Scientist: How can a small binder cover a greasy helical surface bordered by charged side chains? That is the problem posed by this Arc-like DNA binding domain-containing protein from Stenotrophomonas.

The target sequence is MSTPDTQFKLRLPADLKQKLERESEVAGRSLSAEIVHRLESSFSAASAVPGVMGLRAEIAVRRELANSTVAMLSRACAELVERRDNGGTGSYPRQAAGRTVEEALADAEDARDMFQRVVDAATLLLSELSIAEAKGEMVDLDEIRKRAKAWGVLH

The starting minibinder is MSSLSERRARLRKKVEAFNEDMESVFEARLSSKGSKAEKEKQKAFIDDMEPIFEDILEKDLKAAA

Backbone model:
Amino acid sequence: MSTPDTQFKLRLPADLKQKLERESEVAGRSLSAEIVHRLESSFSAASAVPGVMGLRAEIAVRRELANSTVAMLSRACAELVERRDNGGTGSYPRQAAGRTVEEALADAEDARDMFQRVVDAATLLLSELSIAEAKGEMVDLDEIRKRAKAWGVLH
Amino acid sequence: MSSLSERRARLRKKVEAFNEDMESVFEARLSSKGSKAEKEKQKAFIDDMEPIFEDILEKDLKAAA
């Protein structure tokens, strides 16, 4: 037995309502049907997109963010090396008393290496997904997601 | 100029995004064993990196001009 439709009232910003009215006219359905269609597509888009394509997209976004962070940390390391070489030893201006530019550099290098490991892990998982797709092989998405979480690529 | 103000606002958002990404990765890696003191040290490091990121990005904006 299917669940019958229910009703509720919803307030919409005027510009959003106008957009939905225009889209419902293009689609040839009522405003209510257009809203229901978009809400169903929102849930179905998550389940209608093959699971591997969605997981690939999640990992790729996280890889790109981590890679940007590696690039920024590499440049921060270069800046700290310049300060070390041009100013000698001393406290870094914003750091708590007692921290040196050498300590800040070591921490930045450690963070860079940590994020590089995230990039490498994400690259491996994306390669596995690409190889499986090329061979037409099934992929255990739960296993890949579990590894991605364990490696800090995903939450 | 208003375009300069907009560029500075985008710069700040970019720095905030880098800091949030670092916090997220550190939290994921420390969830099972991190001490309160270790977490505080990592947060302080992230806060220290903010002005360095700002300097780097500001130099990039000037070079692009």

Colleague: It has to bury hydrophobic groups while accommodating the charges. The binder's first helix lays Phe18, Met22, Val25 and Phe26 along the target's Thr69, Met72, Leu73, Met114 and Phe115. Its second helix adds more packing and forms salt bridges with the target's Arg75, Glu79, Arg83 and Arg99. All structures and outcomes here come from computation, not from laboratory measurement. Each variant is built on and compared with the incumbent, the best design so far.

Scientist: What does I52F do to the binder?

Colleague: It is predicted to be deleterious, so the starting design stays. The binder's Ile52 rests against the target's Ala76, Leu80 and Tyr92, whereas the variant has no reliable bound arrangement. A rigid aromatic ring may fit poorly in the space that the branched chain fills.

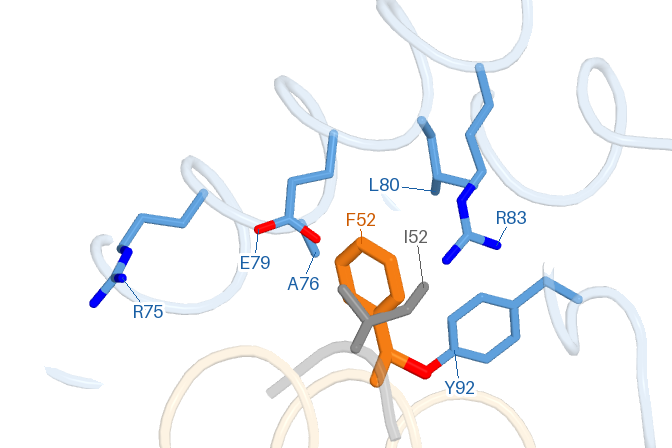
I52F is shown near the target's Ala76, Leu80 and Tyr92, with the old side chain gray, the new one orange and target residues blue. Throughout, dashed lines are the polar contacts of just the one model drawn; some don't hold up in repeat predictions, and the text doesn't count them.

Scientist: What about D48E with D55E?

Colleague: The pair is predicted to be beneficial and is carried forward. Each acid gains a methylene and keeps its partner on the target, Arg99 for Glu48 and Arg83 for Glu55. Glu48 also leans on the target's Tyr92, which the binder's Ile52 stops touching. Longer reach may suit these salt bridges, though neither change is tested alone.

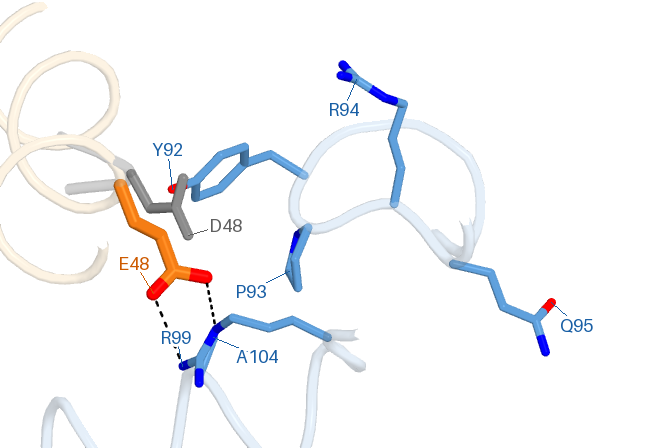
D48E is shown with the target's Tyr92, Arg99 and Ala104.

Scientist: And F18I, V25L and L57F together?

Colleague: They are predicted to be neutral, leaving the incumbent in place. The binder's Ile18 covers the target's Ser68, Thr69 and Met72 as phenylalanine does, and Leu25 retains the target's Met114 and Phe115. Position 57 loses its hold on the target's Met72, while the binder's Ile52 regains Tyr92. These hydrophobic swaps seem tolerated, although gains and losses could cancel.

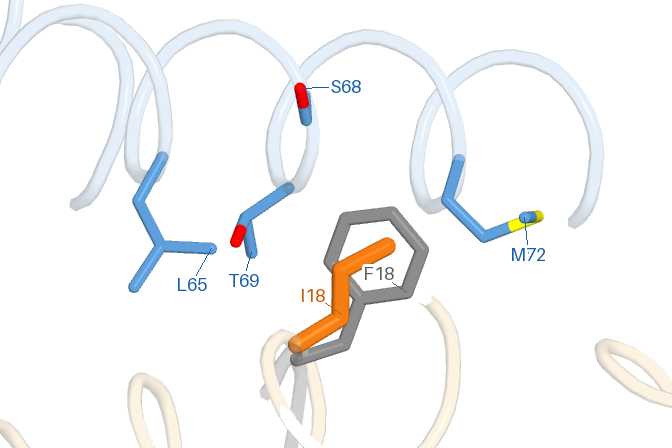
F18I is shown beside the target's Ser68, Thr69 and Met72.

Scientist: How do F18L, D21N and F45E fare?

Colleague: That set is predicted to be strongly deleterious and is dropped, with no dependable placement on the target. In the incumbent, Asp21 pairs with the target's Arg62, and Phe45 covers the target's Asp107, Ala108 and Ala111. Asparagine removes a charge and leucine trims the packing at 18. Glutamate at 45 would put an acid beside an acid, a plausible but unisolated cause.

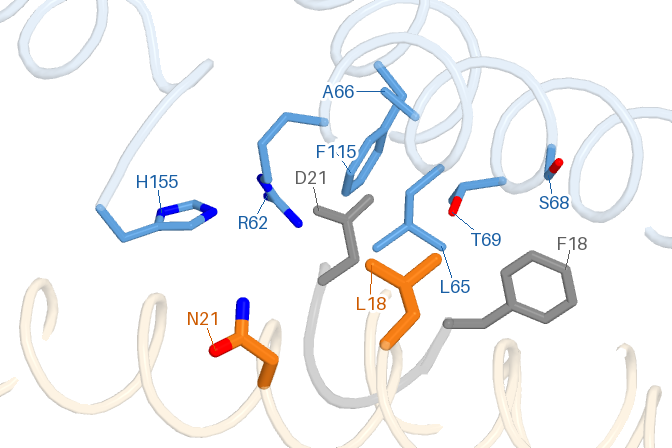
F18L and D21N are overlaid on the earlier design's pose, near the target's Arg62, Leu65 and Thr69.

Scientist: Suppose the changes are S24N, I56K and L57I.

Colleague: The variant is predicted to be highly deleterious, with no convincing complex, and the incumbent stands. There, Ser24 hydrogen-bonds to the target's His155, while Ile56 and Leu57 both touch the target's Met72. Ile56 also lies against the target's Arg75, so lysine might bring repulsion as well as poorer packing. The other changes could contribute too.

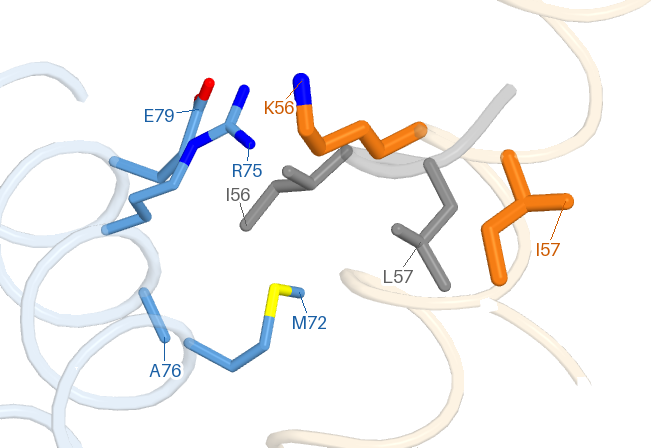
I56K and L57I are laid onto the earlier design's pose by the target's Met72, Arg75 and Ala76.

Scientist: What happens with R29M, D47P and E55L?

Colleague: They are predicted to be severely deleterious and are discarded, since the binder finds no trustworthy position. Methionine at 29 would remove a like charge near the target's Arg117, but leucine at 55 gives up the bridge to the target's Arg83. The binder's Asp47 has no stable target contact, yet proline there could disrupt the second helix.

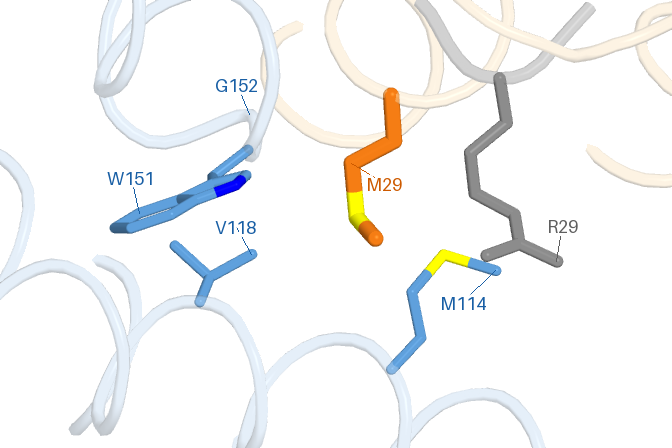
R29M is shown with the target's Met114, Val118 and Trp151.

Scientist: And F18W with R29P?

Colleague: This pair is predicted to be very deleterious, and neither change is kept. The docking becomes uncertain. Tryptophan may crowd the target's Ser68, Thr69 and Met72, where the binder's Phe18 sits. Proline removes the side chain that lies on the target's Met114 and, lacking a backbone amide hydrogen, may distort the first helix.

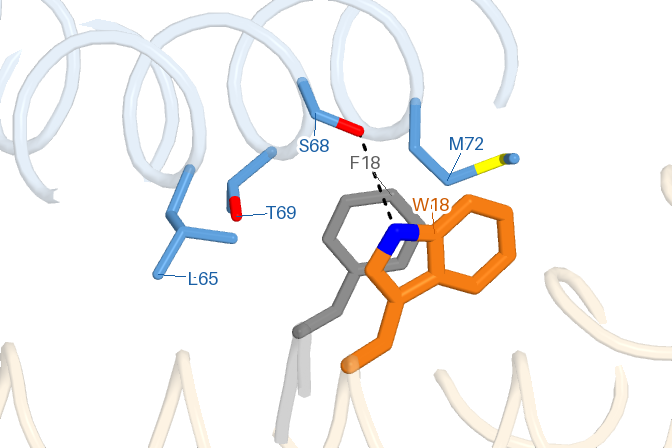
F18W is shown near the target's Leu65, Thr69 and Met72.

Scientist: What of F18L, R29V and I56S?

Colleague: Together they are predicted to be strongly deleterious, so the incumbent remains. No credible binding mode emerges. All these side chains shrink where the binder covers the target's Met72 or Met114, and serine puts a hydroxyl in place of the hydrocarbon against the target's Ala76. Lost burial is a reasonable guess, without singling out any position.

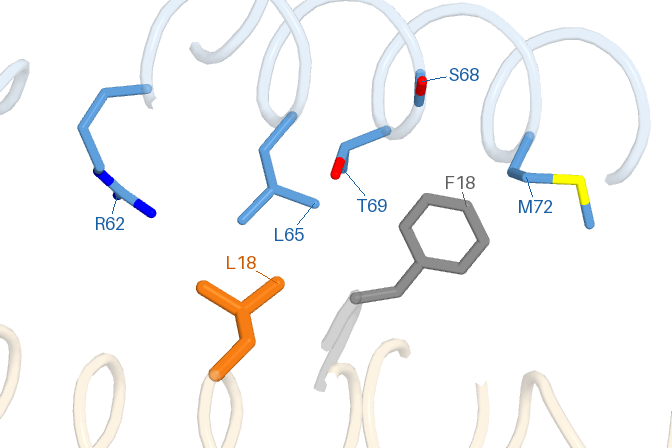
F18L is superimposed on the earlier design's pose, beside the target's Ser68, Thr69 and Met72.

Scientist: How about D21R, M49I and I52L?

Colleague: These are predicted to be heavily deleterious and are set aside, with the binding geometry unresolved. Arginine at 21 would face the target's Arg62, turning attraction into repulsion. The binder's Met49 only grazes the target, while Ile52 sits on the target's Ala76 and Leu80. Altered branching at those positions could also upset the fit.

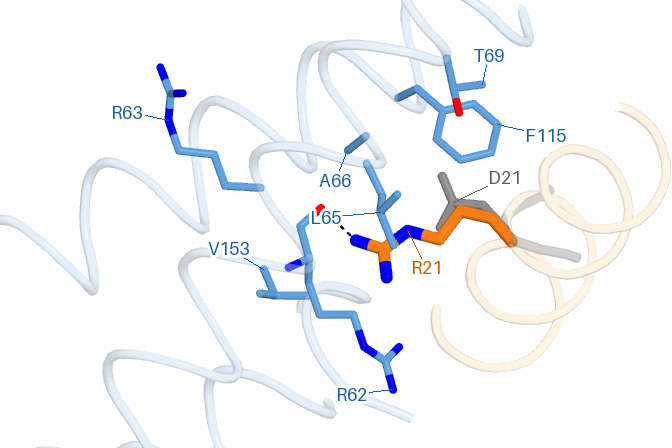
D21R is shown among the target's Arg62, Leu65 and Thr69.

Scientist: What does A17Q do alone?

Colleague: It is predicted to be deleterious and is not adopted. Neither alanine nor glutamine at 17 touches the target consistently, so the effect looks indirect. The binder's Asp21 loses its salt bridge to the target's Arg62 and its hydrogen bond to Thr69. Added packing of the binder's Met22 on Thr69 and Ile52 on Tyr92 apparently does not compensate.

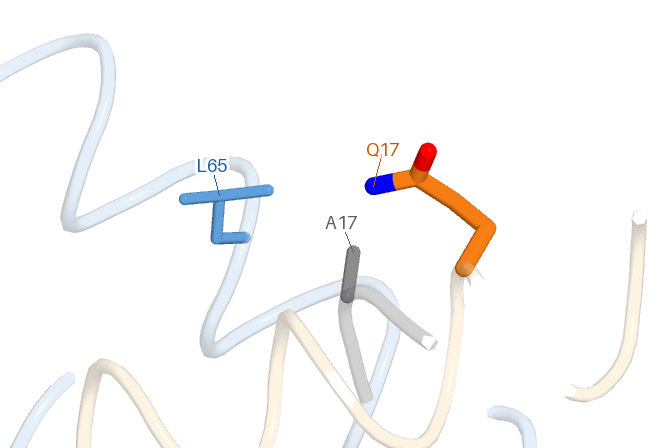
A17Q is shown with the target's Leu65.

Scientist: And F45M, E48K and E55G?

Colleague: The combination is predicted to be sharply deleterious and is rejected, with no well-defined complex. It removes the binder's ring from the target's Ala108 and Ala111, along with the acids that pair with the target's Arg99 and Arg83. Glycine may also loosen the helix. These possible costs cannot be separated.

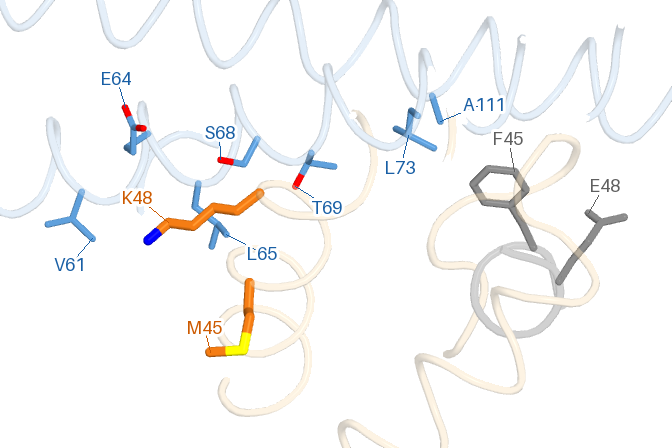
F45M and E48K are laid onto the earlier design's pose, with the target's Leu65, Thr69, Leu73 and Ala111 drawn.

Scientist: What about K59R?

Colleague: That change is predicted to be beneficial, making this variant the incumbent. Both lysine and arginine at binder position 59 form a salt bridge with the target's Glu79, so the contacts alone don't explain the gain. Arginine's flat guanidinium group may engage the carboxylate with better hydrogen-bond geometry.

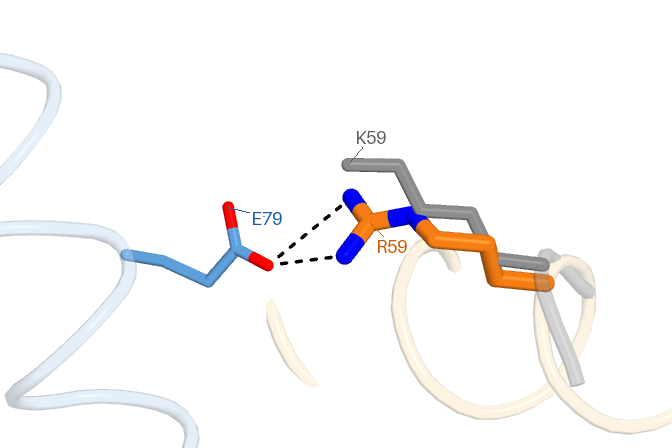
K59R is shown with the target's Glu79.

Scientist: What if A17Q comes with F18I and D21A?

Colleague: This set is predicted to be beneficial, and all of it carries forward. Gln17 still has no steady partner, and Ile18 keeps only the target's Met72. Alanine at 21 gives up aspartate's bonds to the target's Arg62 and Thr69, but the binder's Ser24 now hydrogen-bonds to Arg62 and its Met22 settles on Thr69. Perhaps Gln17 is costly only when there is an Asp21 to leave unpaired, though no single change can take the credit.

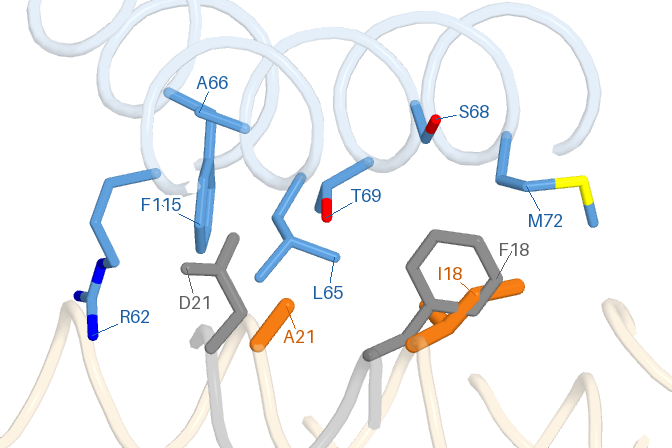
D21A and F18I are shown with the target's Arg62, Leu65, Thr69 and Met72.

Scientist: And V25L by itself?

Colleague: It is predicted to be neutral, so valine stays. Leucine adds the target's Val118 to its Met114 and Phe115 contacts, and the binder's Ala21 gains the target's Leu65 and Phe115. Meanwhile the binder's Met22, Ser24 and Phe45 lose the target's Thr69, Arg62 and Leu73, respectively. It looks like an even trade.

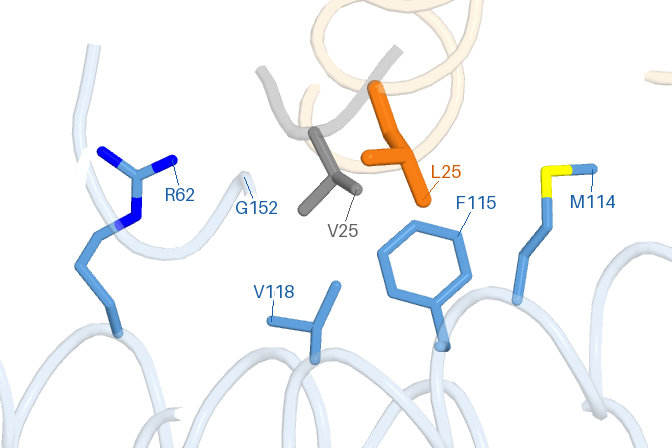
V25L is shown by the target's Met114, Phe115 and Val118.

Scientist: How do M22S, R29G and R59L turn out?

Colleague: They are predicted to be strongly deleterious and go no further, as the binder's placement becomes doubtful. In the incumbent, Met22 covers the target's Thr69 and Phe115, Arg29 touches the target's Met114 and hydrogen-bonds to its Trp151 backbone, and Arg59 pairs with the target's Glu79. The replacements probably cannot supply those interactions.

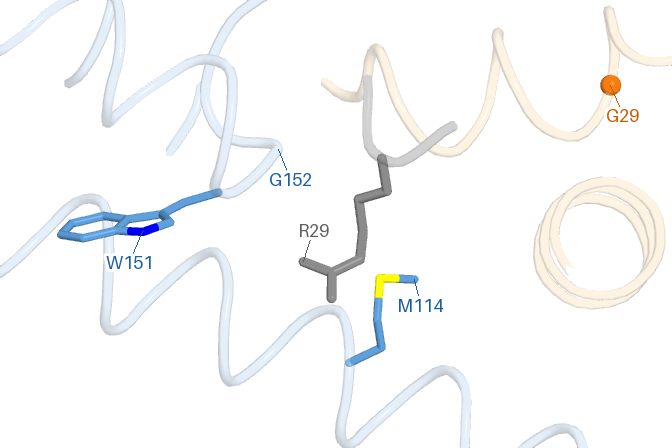
R29G is overlaid on the earlier design's pose, near the target's Met114, Trp151 and Gly152.

Scientist: What about V25L with E48R and I56L?

Colleague: This variant is predicted to be strongly beneficial and becomes the incumbent. The binder's Leu25 leaves the target's Met114 and nestles against Leu65, Ala66, Thr69 and Phe115. Leu56 keeps the target's Met72 and Arg75 and trades Glu79 for Ala76. Arg48 merely brushes the target's Ala104, giving up glutamate's bonds to the target's Tyr92 and Arg99 but also its unfavorable closeness to Asp107.

Elsewhere, the binder's Ala21 and Met49 gain the target's Leu65 and Ala108, and the Ser24 backbone bonds to Arg62, while Met22 loses Thr69 and Met49 loses Leu73. The binder may be settling into a better fit. Since V25L alone is neutral, the gain seems to need at least one of its companions.

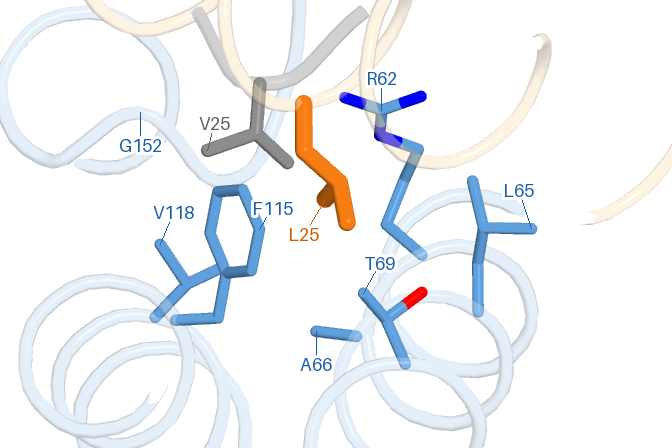
V25L is shown with the target's Leu65, Ala66, Thr69 and Phe115.

Scientist: Which design is best overall?

Colleague: That last one, whose modelled interface is confident and whose predicted binding is far better than the start's. Relative to the start, it carries A17Q, F18I, D21A, V25L, D48R, D55E, I56L and K59R.

Its sequence is MSSLSERRARLRKKVEQINEAMESLFEARLSSKGSKAEKEKQKAFIDRMEPIFEELLERDLKAAA

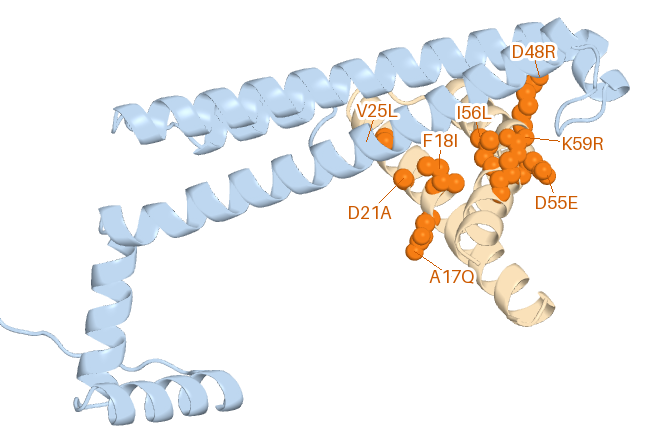
The final complex shows the target in pale blue and the binder in pale orange, with side chains that differ from the start as orange spheres.

Scientist: So what does this target want from a binder?

Colleague: The predictions favor hydrophobic coverage from both helices. On the first, Ile18, Ala21, Met22, Leu25 and Phe26 cover the target's Leu65, Thr69, Met72, Met114 and Phe115. On the second, Phe45 lies over the target's Leu73, Ala108 and Ala111, while Ile52, Phe53, Leu56 and Leu57 cover the stretch from Met72 to Leu80.

At the rim, they favor arginine at binder position 59 for the target's Glu79, and retain Asp60 for the target's Arg75 and Ser24 for its Arg62. The acids at 21 and 48 appear dispensable when accompanied by suitable changes.

They disfavor phenylalanine at 52, and glutamine at 17 while Asp21 remains. More tentatively, because the evidence comes from combined changes, they argue against proline or glycine within the helices, polar or charged residues at 22, 45 and 56, and a positive charge at 21 facing the target's Arg62.